User: My target is a copper chaperone from Bacteroidota: MKTIELKIPNLKCMGCVNTVHSNLKKMDGVVNVDSNLSTKTTVVEYDENIVTPEAMVKTLGSIGYPVE

The starting design is an antibody Fv: VH: EVQLVESGGGLVKPGGSLRLSCAASGFTFDKTVMSWVRQTPEKRLEWVATIEPKGKYKYFPDSVQGRFTISRDNAKNSLYLQMNSLRAEDTAVYYCARWVVKEGENYLDSWGQGTTVTVSS VL: DIVMTQTPLSLSVTPGQPASISCKSSQSLLNSDGNNYLNWYLQKPGQSPQLLIYLASNRFSGVPDRFSGSGSGTDFTLKISRVEAEDVGVYYCLQLVELPYTFGGGTKVEIK

Predicted starting complex, target first:
């Protein structure tokens, strides 16, 4: 079980948070997702044996929320 | 079914403090983003604060940043606004409002009746 | 901050006639999900604001079909095809695309 912080410049509102959260939560191995609009960051708790940061970054990029 | 009831408004002198409360019912409060919105005597609407469901992250406009604090007690289905260092321009009706945020929906759908704060010498 | 400009400031309408309200934003309200995060509210006399239209063009549940929203980017319109006495009040647009969230200045609608 690991935690990663993703910087997401397009994270501007609660609608953005919802979109990011629902797409990450669909991924097997993602356990918890929290976002801070002030810092434009999303913290993901995940099982490193099931899902990778690269897969998260790819998913977010495809929906208009590229990770820095 | 959704009910939001604000309280705690009143008359206060500049520099004073007030704590507003909002009692919520009819929905899953602990999974819901909540806001305070105020309406000035000139009838302008201003967003005042937003708090995420867990209470971890909170957001404010520059006009109240550092003076107001938003909090929630999910066990009591209650939302709070602590207002410090009050100014005449903070005079308004303060509304508690519920967010609906999901795919294809992003809005405030339920507002309480409001509680009046008057900041005057 | 996104500035929201509503016109006109007030309307006096004969019952049964159409009304149109403009909301213009200083920046695009188009979100990366393809939606315009612009909502319309009505505040009837003595009441709290109530949601009419969300995401520029979707009627909220229970809102009569004489209300319609349109527009994209920076220019938005709320139309009432036939104004009724119960439509009297102040109409506000609200952007939810970017903090700080901001309202338009309001448009008062009256029956003459």
């Amino acid at each position: 079980m690991k935690t990663i912080e993703l910087k997401i410049p397009n994270l501007k509102c609660m609608g953005c948070v919802n979109t990011v959260h629902s797409n990450l939560k669909k991924m097997d191995g993602v356990v918890n997702v929290d976002s801070n609009l002030s810092t434009k960051t999303t913290v993901v708790e995940y099982d490193e044996n099931i899902v990778t940061p690269e897969a998260m970054v790819k998913t977010l990029g495809s929906i208009g929320y590229p990770v820095e | 079914e959704v009910q939001l009831v604000e309280s705690g408004g009143g008359l206060v002198k500049p520099g004073g403090s007030l704590r507003l409360s909002c009692a919520a019912s009819g929905f899953t409060f602990d999974k819901t983003v909540m806001s305070w919105v105020r309406q000035t005597p000139e009838k302008r609407l201003e967003w005042v604060a937003t708090i995420e469901p867990k209470g971890k992250y909170k957001y404010f406009p520059d006009s109240v940043q550092g003076r107001f604090t938003i909090s929630r007690d999910n066990a009591k289905n209650s939302l709070y606004l602590q207002m410090n260092s009050l100014r005449a321009e903070d005079t308004a009706v303060y509304y508690c409002a519920r967010w609906v945020v999901k795919e294809g929906e992003n809005y405030l759908d339920s507002w309480g009746q409001g509680t009046t704060v008057t900041v005057s010498s | 901050d996104i500035v929201m400009t509503q016109t006109p400031l007030s309307l006096s309408v004969t019952p049964g006639q159409p009304a149109s309200i403009s909301c213009k934003s200083s920046q695009s309200l188009l979100n990366s999900d393809g939606n315009n995060y612009l909502n319309w509210y009505l505040q009837k006399p003595g009441q709290s604001p109530q949601l009419l239209i969300y995401l520029a063009s979707n009627r909220f549940s229970g809102v009569p079909d004489r209300f319609s929203g349109s527009g994209s980017g920076t220019d938005f319109t709320l139309k009432i095809s036939r104004v009724e006495a119960e439509d009297v009040g102040v109409y506000y647009c609200l952007q939810l695309v970017e903090l700080p969230y901001t309202f338009g200045g309001g448009t008062k609608v009256e029956i003459k």

How does it sit on the target?

Reply: Binder residues here are marked HC (heavy chain) or LC (light chain), numbered sequentially along each chain; unmarked residues are the target's. HC Val33, Trp99 and Val101 gather around target Met14. HC Tyr57 and Tyr59 lie along target Ser35 to Leu37, while LC loops meet target Lys12, Cys13 and Tyr65. All structures and binding outcomes here are computer predictions, not measurements.

User: What happens with HC Val33→Ile, HC Tyr59→Trp and LC Ser32→Gly?

Reply: Predicted affinity falls sharply, so the starting design remains the parent sequence. HC Tyr59 normally rests against Leu37 and hydrogen-bonds to its backbone. The candidate has no reliable placement, so its contacts cannot show which substitution is responsible.

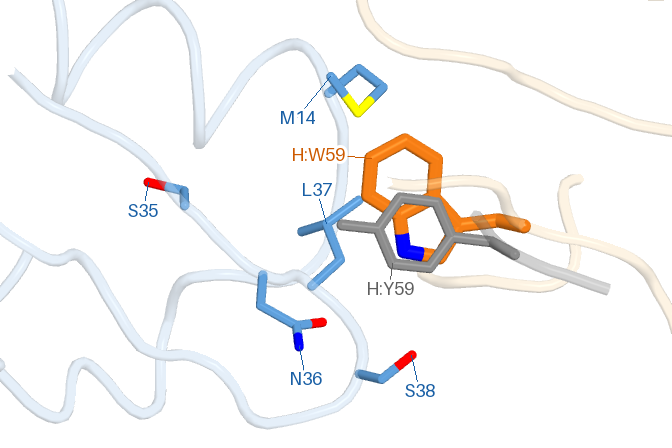
HC Tyr59→Trp near target Met14 and Leu37, with the old side chain gray, the new one orange and target residues blue. Each close-up shows one of several predicted models, with close polar atoms joined by dashes; the text goes by what most predictions agree on, which may be fewer bonds.

User: And HC Glu103→Ile alone?

Reply: It is predicted to be harmless but brings no gain, and the parent sequence stays. Glutamate grazes Asn18, while isoleucine brushes Asn18, Thr19 and Ser22, suggesting a peripheral position.

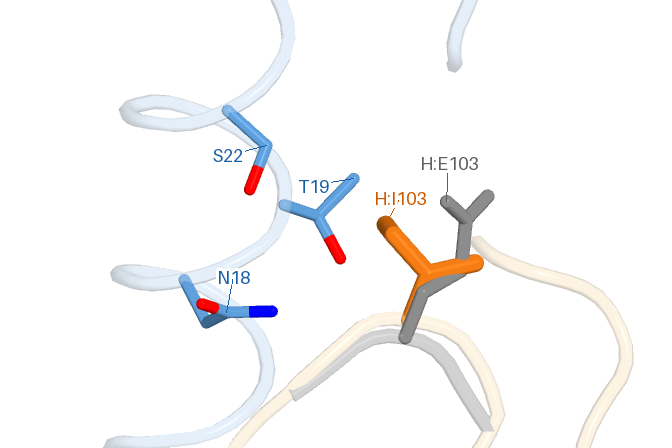
HC Glu103→Ile beside target Asn18, Thr19 and Ser22.

User: What about HC Trp99→Phe, HC Asn106→Glu and LC Val97→Gln?

Reply: This candidate is predicted to bind better and becomes the parent sequence. In CDR-H3, HC Asn106 hardly reaches Gly15, whereas glutamate lies against Met14 and hydrogen-bonds to the backbone of Met14 and Gly15. A carboxylate suits the exposed amides at a helix's start, which may outweigh the loss of LC Tyr101's bond to Met14. HC Phe99 keeps the Met14 contact and LC Gln97 stays marginal, but no substitution can be credited alone.

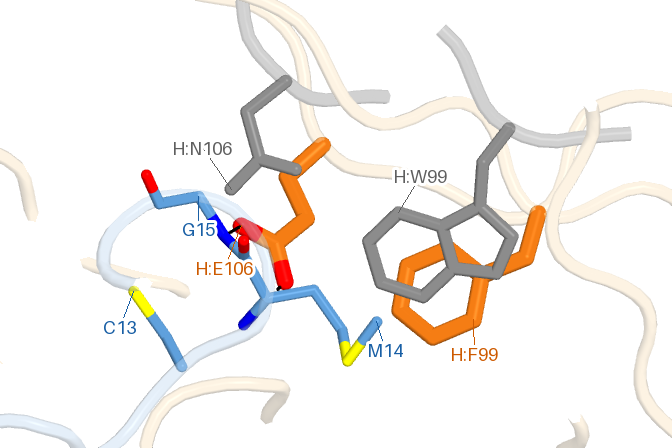
HC Asn106→Glu and Trp99→Phe with target Cys13, Met14 and Gly15.

User: How do LC Glu98→Ala, Leu99→Trp and Tyr101→Leu fare?

Reply: They are predicted to be very harmful and are dropped. In the parent sequence, LC Glu98 in CDR-L3 forms a salt bridge with Lys40, which alanine cannot make. LC Leu101 has no lasting contact, and LC Tyr37 leaves Cys13. LC Trp99 adds Met14 packing and a backbone bond to Lys12, apparently without compensating.

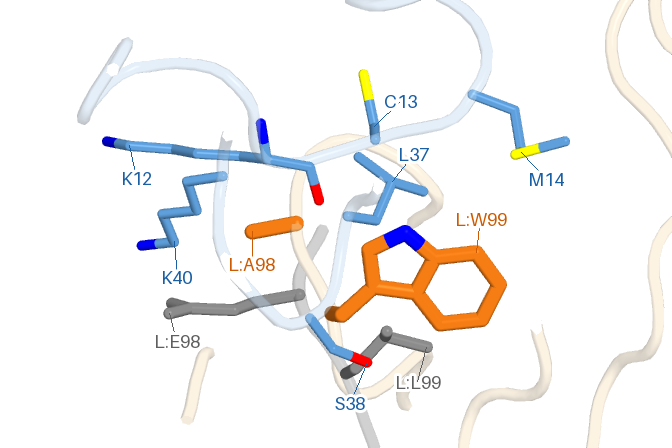
LC Leu99→Trp and Glu98→Ala near target Lys12, Met14, Leu37 and Lys40.

User: Suppose the substitutions are HC Tyr57→Pro, Tyr59→Pro and Phe99→Leu?

Reply: Predicted binding is far worse, so none is kept. The two CDR-H2 tyrosines cover Asp34 through Ser38, and no dependable arrangement emerges for the candidate. Prolines remove those rings and may also distort the binder's backbone.

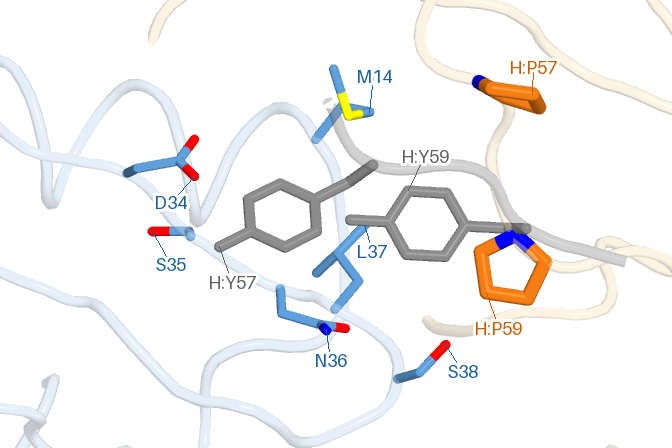
HC Tyr59→Pro and Tyr57→Pro along target Asp34 to Ser38.

User: What of HC Tyr59→Phe with LC Leu96→Ile and Glu98→Gln?

Reply: Computed affinity drops steeply, and the parent sequence stands. The candidate's position on the target is uncertain. Phenylalanine lacks the hydroxyl that probably bonds to Leu37's backbone, and glutamine lacks the charge that pairs with Lys40; either loss could matter.

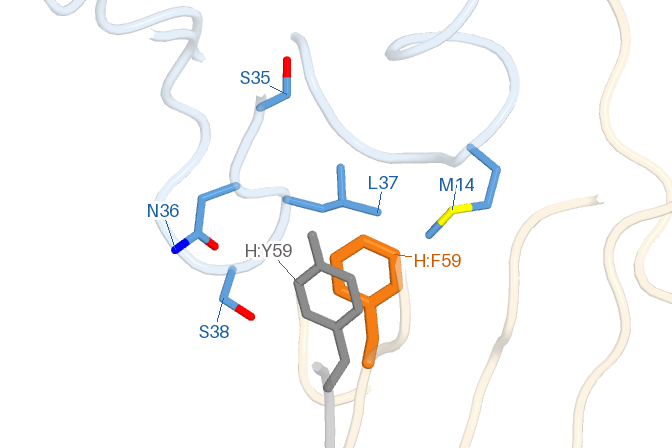
HC Tyr59→Phe near target Met14, Leu37 and Ser38.

User: And LC Glu98→Gly by itself?

Reply: Predicted affinity falls, so glutamate stays. The Lys40 salt bridge gives way to a faint touch on Lys12. This single substitution suggests the charge pair is useful, although glycine may also loosen the loop.

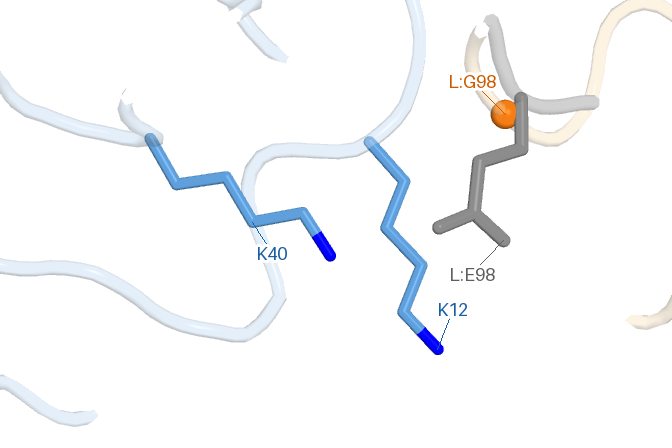
LC Glu98→Gly with target Lys12 and Lys40.

User: What comes of HC Tyr59→Phe, HC Val101→Tyr and LC Ser32→Ile?

Reply: The candidate is predicted to bind far worse and is set aside. It yields no trustworthy contacts. The HC Tyr59 hydroxyl is missing again, but larger side chains might also crowd Met14, which HC Val101 contacts, or Gly64 and Tyr65, which LC Ser32 skims.

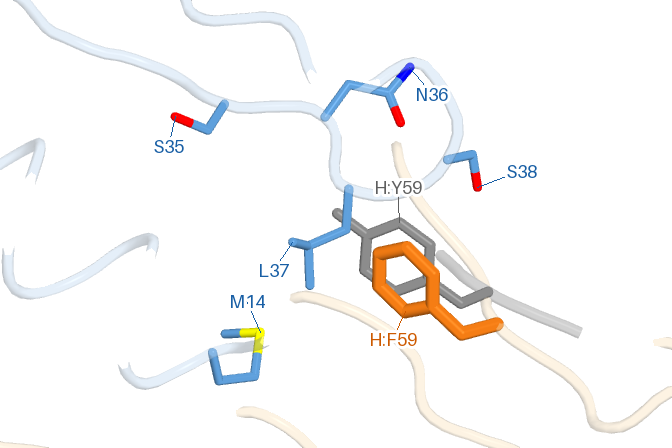
HC Tyr59→Phe beside target Met14 and Ser35 to Ser38.

User: How about HC Val33→Ile, Tyr57→His and Tyr59→Val?

Reply: Together they are predicted to be strongly harmful, leaving the parent sequence unchanged. The original residues meet Met14 and Asp34 through Ser38, whereas the candidate cannot be placed with confidence. Valine lacks tyrosine's reach and hydroxyl, a plausible cause, but the three effects cannot be separated.

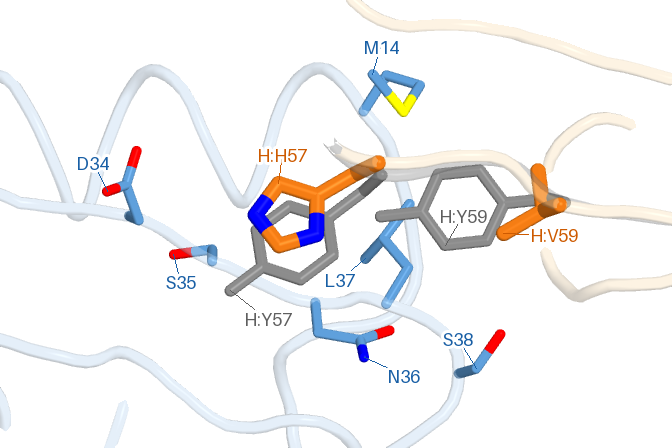
HC Tyr57→His and Tyr59→Val, overlaid on the parent sequence's pose, near target Asp34 to Ser38.

User: What do HC Lys56→Asn, HC Glu106→Ser and LC Asp33→Asn do?

Reply: They lower predicted affinity and are not carried forward. HC Lys56's salt bridge to Asp34 disappears, as do HC Glu106's bonds to the Met14 and Gly15 backbone. New hydrogen bonds, including one from LC Asn33 to Tyr65, seem insufficient to replace them.

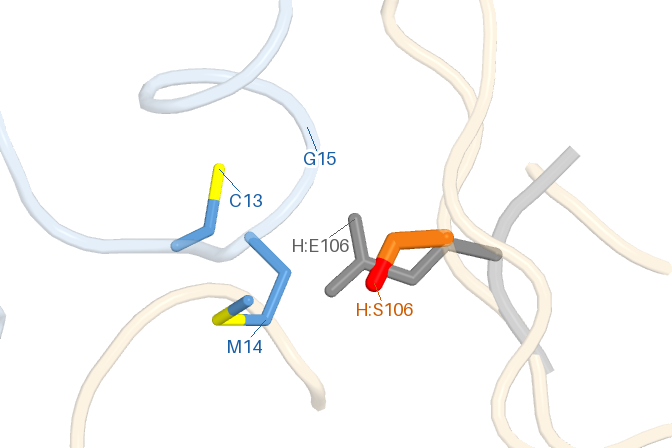
HC Glu106→Ser at target Cys13, Met14 and Gly15.

User: And HC Tyr57→His on its own?

Reply: Predicted affinity rises, and histidine joins the parent sequence. It preserves tyrosine's packing along Asp34, Ser35 and Asn36 while adding hydrogen bonds to Asp34 and the Ser35 backbone. A smaller ring whose nitrogens can donate or accept hydrogen bonds appears to suit this polar strand. The earlier histidine candidate therefore probably suffers from its accompanying substitutions.

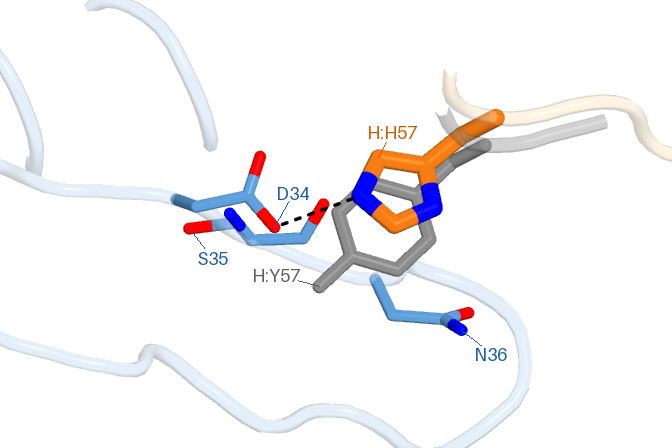
HC Tyr57→His against target Asp34, Ser35 and Asn36.

User: What happens with HC Glu103→Ile, LC Asp33→Asn and LC Leu99→Ile?

Reply: This set is predicted to bind worse and is discarded. HC Val33 loses Met14, yet HC Ile103 gains packing against Ser22, and LC Ile99 keeps Leu37 while adding a backbone bond to Lys12. LC position 33 has no stable contact either way. The contacts do not readily explain the decline.

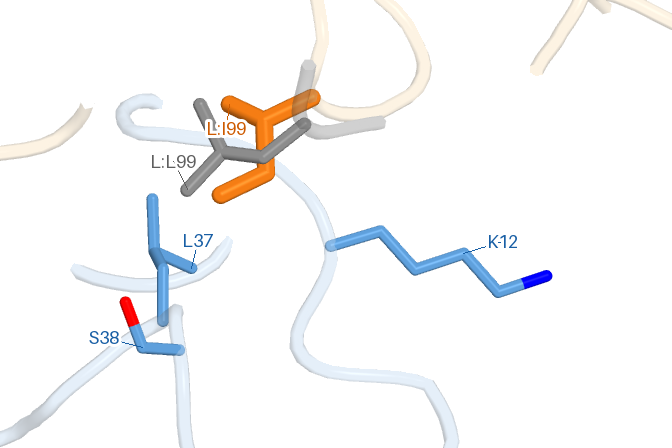
LC Leu99→Ile near target Lys12, Leu37 and Ser38.

User: And HC Lys56→Ala, HC His57→Tyr and LC Gln97→Ile?

Reply: Modelled binding is much weaker, so the parent sequence holds. Asp34 loses both its salt bridge with HC Lys56 and its hydrogen bond with HC His57. The Ser35 backbone bond and LC Glu98's bridge to Lys40 also go. These polar losses likely matter more than LC position 97, whose contacts remain light.

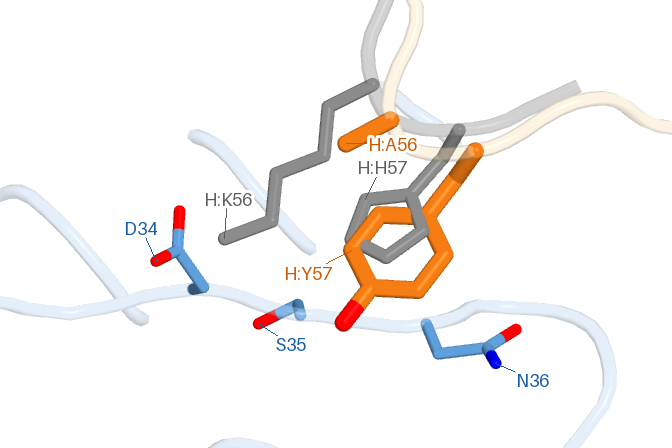
HC His57→Tyr and Lys56→Ala beside target Asp34, Ser35 and Asn36.

User: How does HC Glu103→Ile do with LC Tyr37→Val and Leu99→Ile?

Reply: The combination is predicted to be helpful, and all three enter the parent sequence. LC Val37 gives up tyrosine's contact with Cys13, but HC Glu106 and LC Asn31 now pack there, and HC Tyr59 reaches Met14. LC Ile99 retains Leu37, while HC Ile103 makes no persistent contact. Both isoleucines also appear in an earlier losing candidate, so the smaller LC Val37 may be what lets its neighbours settle closer, though it is not tested alone.

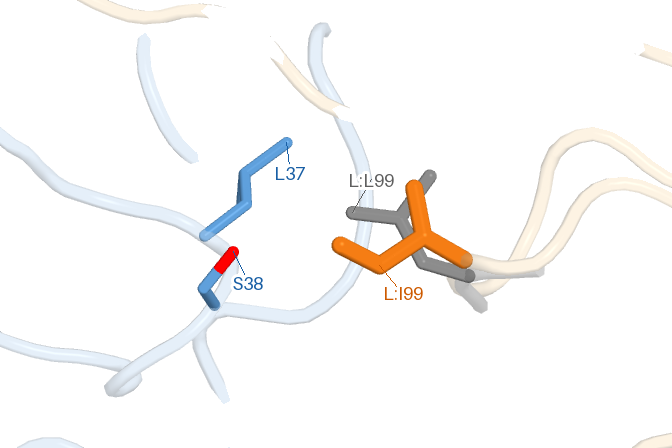
LC Leu99→Ile with target Leu37 and Ser38.

User: What about HC Tyr59→Trp, LC Ser32→Thr and LC Glu98→Pro?

Reply: A large fall in predicted affinity rules them out. Tryptophan still lies against Met14 and Leu37 but loses the bond to Leu37's backbone. Threonine keeps serine's packing without its hydrogen bonds to Asn10 and Gly64, and proline forfeits the Lys40 salt bridge. Packing alone seems a poor replacement for these polar contacts.

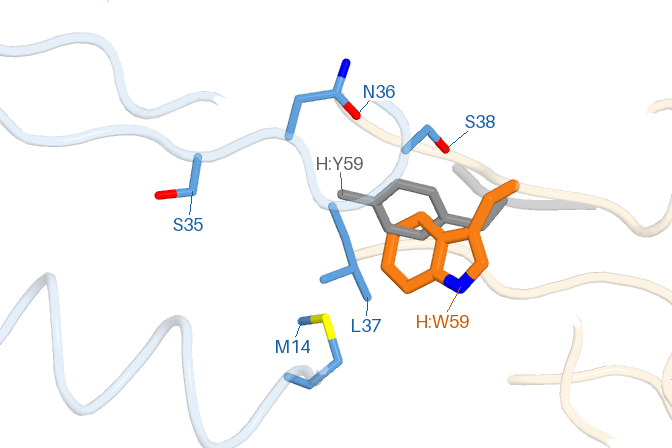
HC Tyr59→Trp among target Met14, Leu37 and Ser38.

User: And HC Phe99→Tyr, HC Glu106→Tyr and LC Leu96→Phe?

Reply: The candidate is expected to bind far worse and is not adopted. HC Tyr99 still meets Met14, and LC Phe96 only grazes Cys13. HC Tyr106 rests on Gly15 without glutamate's backbone bonds, and LC Gln97 loses a backbone bond to Cys13. The added bulk may disrupt a close fit here.

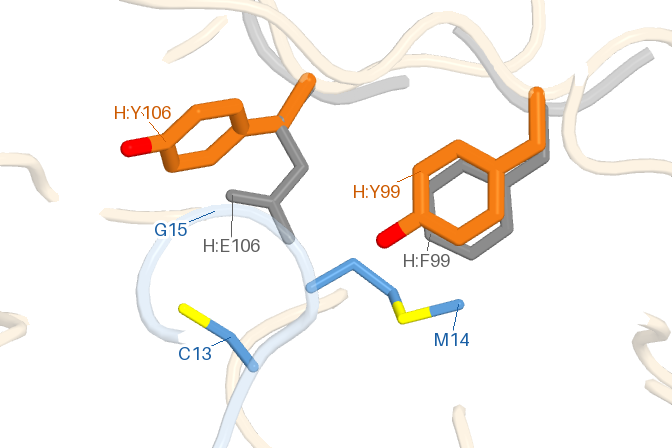
HC Glu106→Tyr and Phe99→Tyr around target Cys13, Met14 and Gly15.

User: What do HC Lys56→Arg, LC Glu98→Thr and LC Ile99→Val give?

Reply: Predicted affinity declines, and the parent sequence is retained. Arginine preserves the Asp34 salt bridge, so the likelier causes are in the LC, where threonine loses the bridge to Lys40 and the shorter valine no longer packs against Leu37.

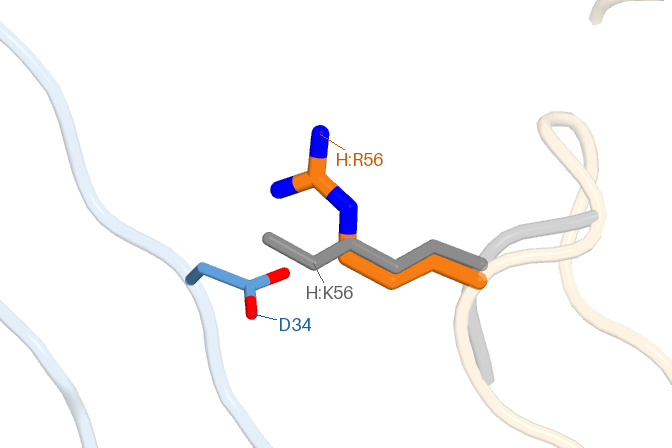
HC Lys56→Arg facing target Asp34.

User: Which design is best overall, and what does this target want?

Reply: The best carries HC Tyr57→His, Trp99→Phe, Glu103→Ile and Asn106→Glu, with LC Tyr37→Val, Val97→Gln and Leu99→Ile. It has a confidently modelled interface and is predicted to bind far better than the start.

Its sequence is: VH: EVQLVESGGGLVKPGGSLRLSCAASGFTFDKTVMSWVRQTPEKRLEWVATIEPKGKHKYFPDSVQGRFTISRDNAKNSLYLQMNSLRAEDTAVYYCARFVVKIGEEYLDSWGQGTTVTVSS VL: DIVMTQTPLSLSVTPGQPASISCKSSQSLLNSDGNNVLNWYLQKPGQSPQLLIYLASNRFSGVPDRFSGSGSGTDFTLKISRVEAEDVGVYYCLQLQEIPYTFGGGTKVEIK

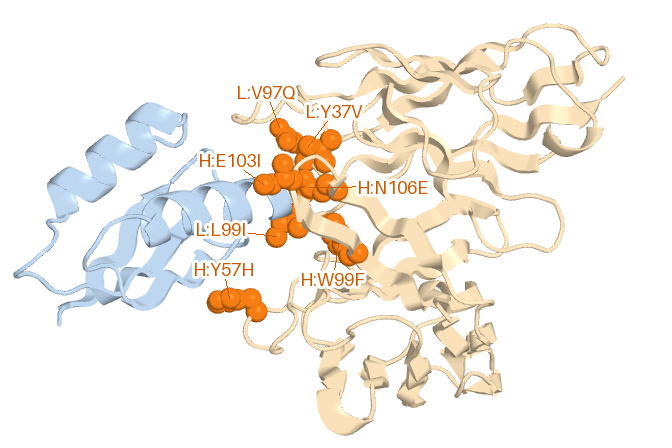
The whole final complex, target pale blue and binder pale orange, with side chains that differ from the start as orange spheres.

The predictions favor a hydrophobic centre held by well-placed polar contacts. HC Val33, Tyr59, Phe99 and Val101 surround target Met14, and leucine or isoleucine at LC 99 covers target Leu37. Glutamate at HC 106 bonds to the Met14 and Gly15 backbone, and tyrosine at HC 59 to that of Leu37.

Around that centre, they favor histidine at HC 57 and a positive charge at HC 56 facing target Asp34, and glutamate at LC 98 opposite target Lys40. Small polar residues at LC 31 to 33 meet target Asn10, Cys13 and Tyr65. HC His57 and LC Glu98 have the clearest support, from single substitutions, while HC 103 appears tolerant.

The predictions argue against removing either salt bridge, crowding Cys13 to Gly15 with larger rings, or replacing HC Glu106 or Tyr59. Every candidate lacking that tyrosine is predicted to bind far worse, though each also carries other substitutions.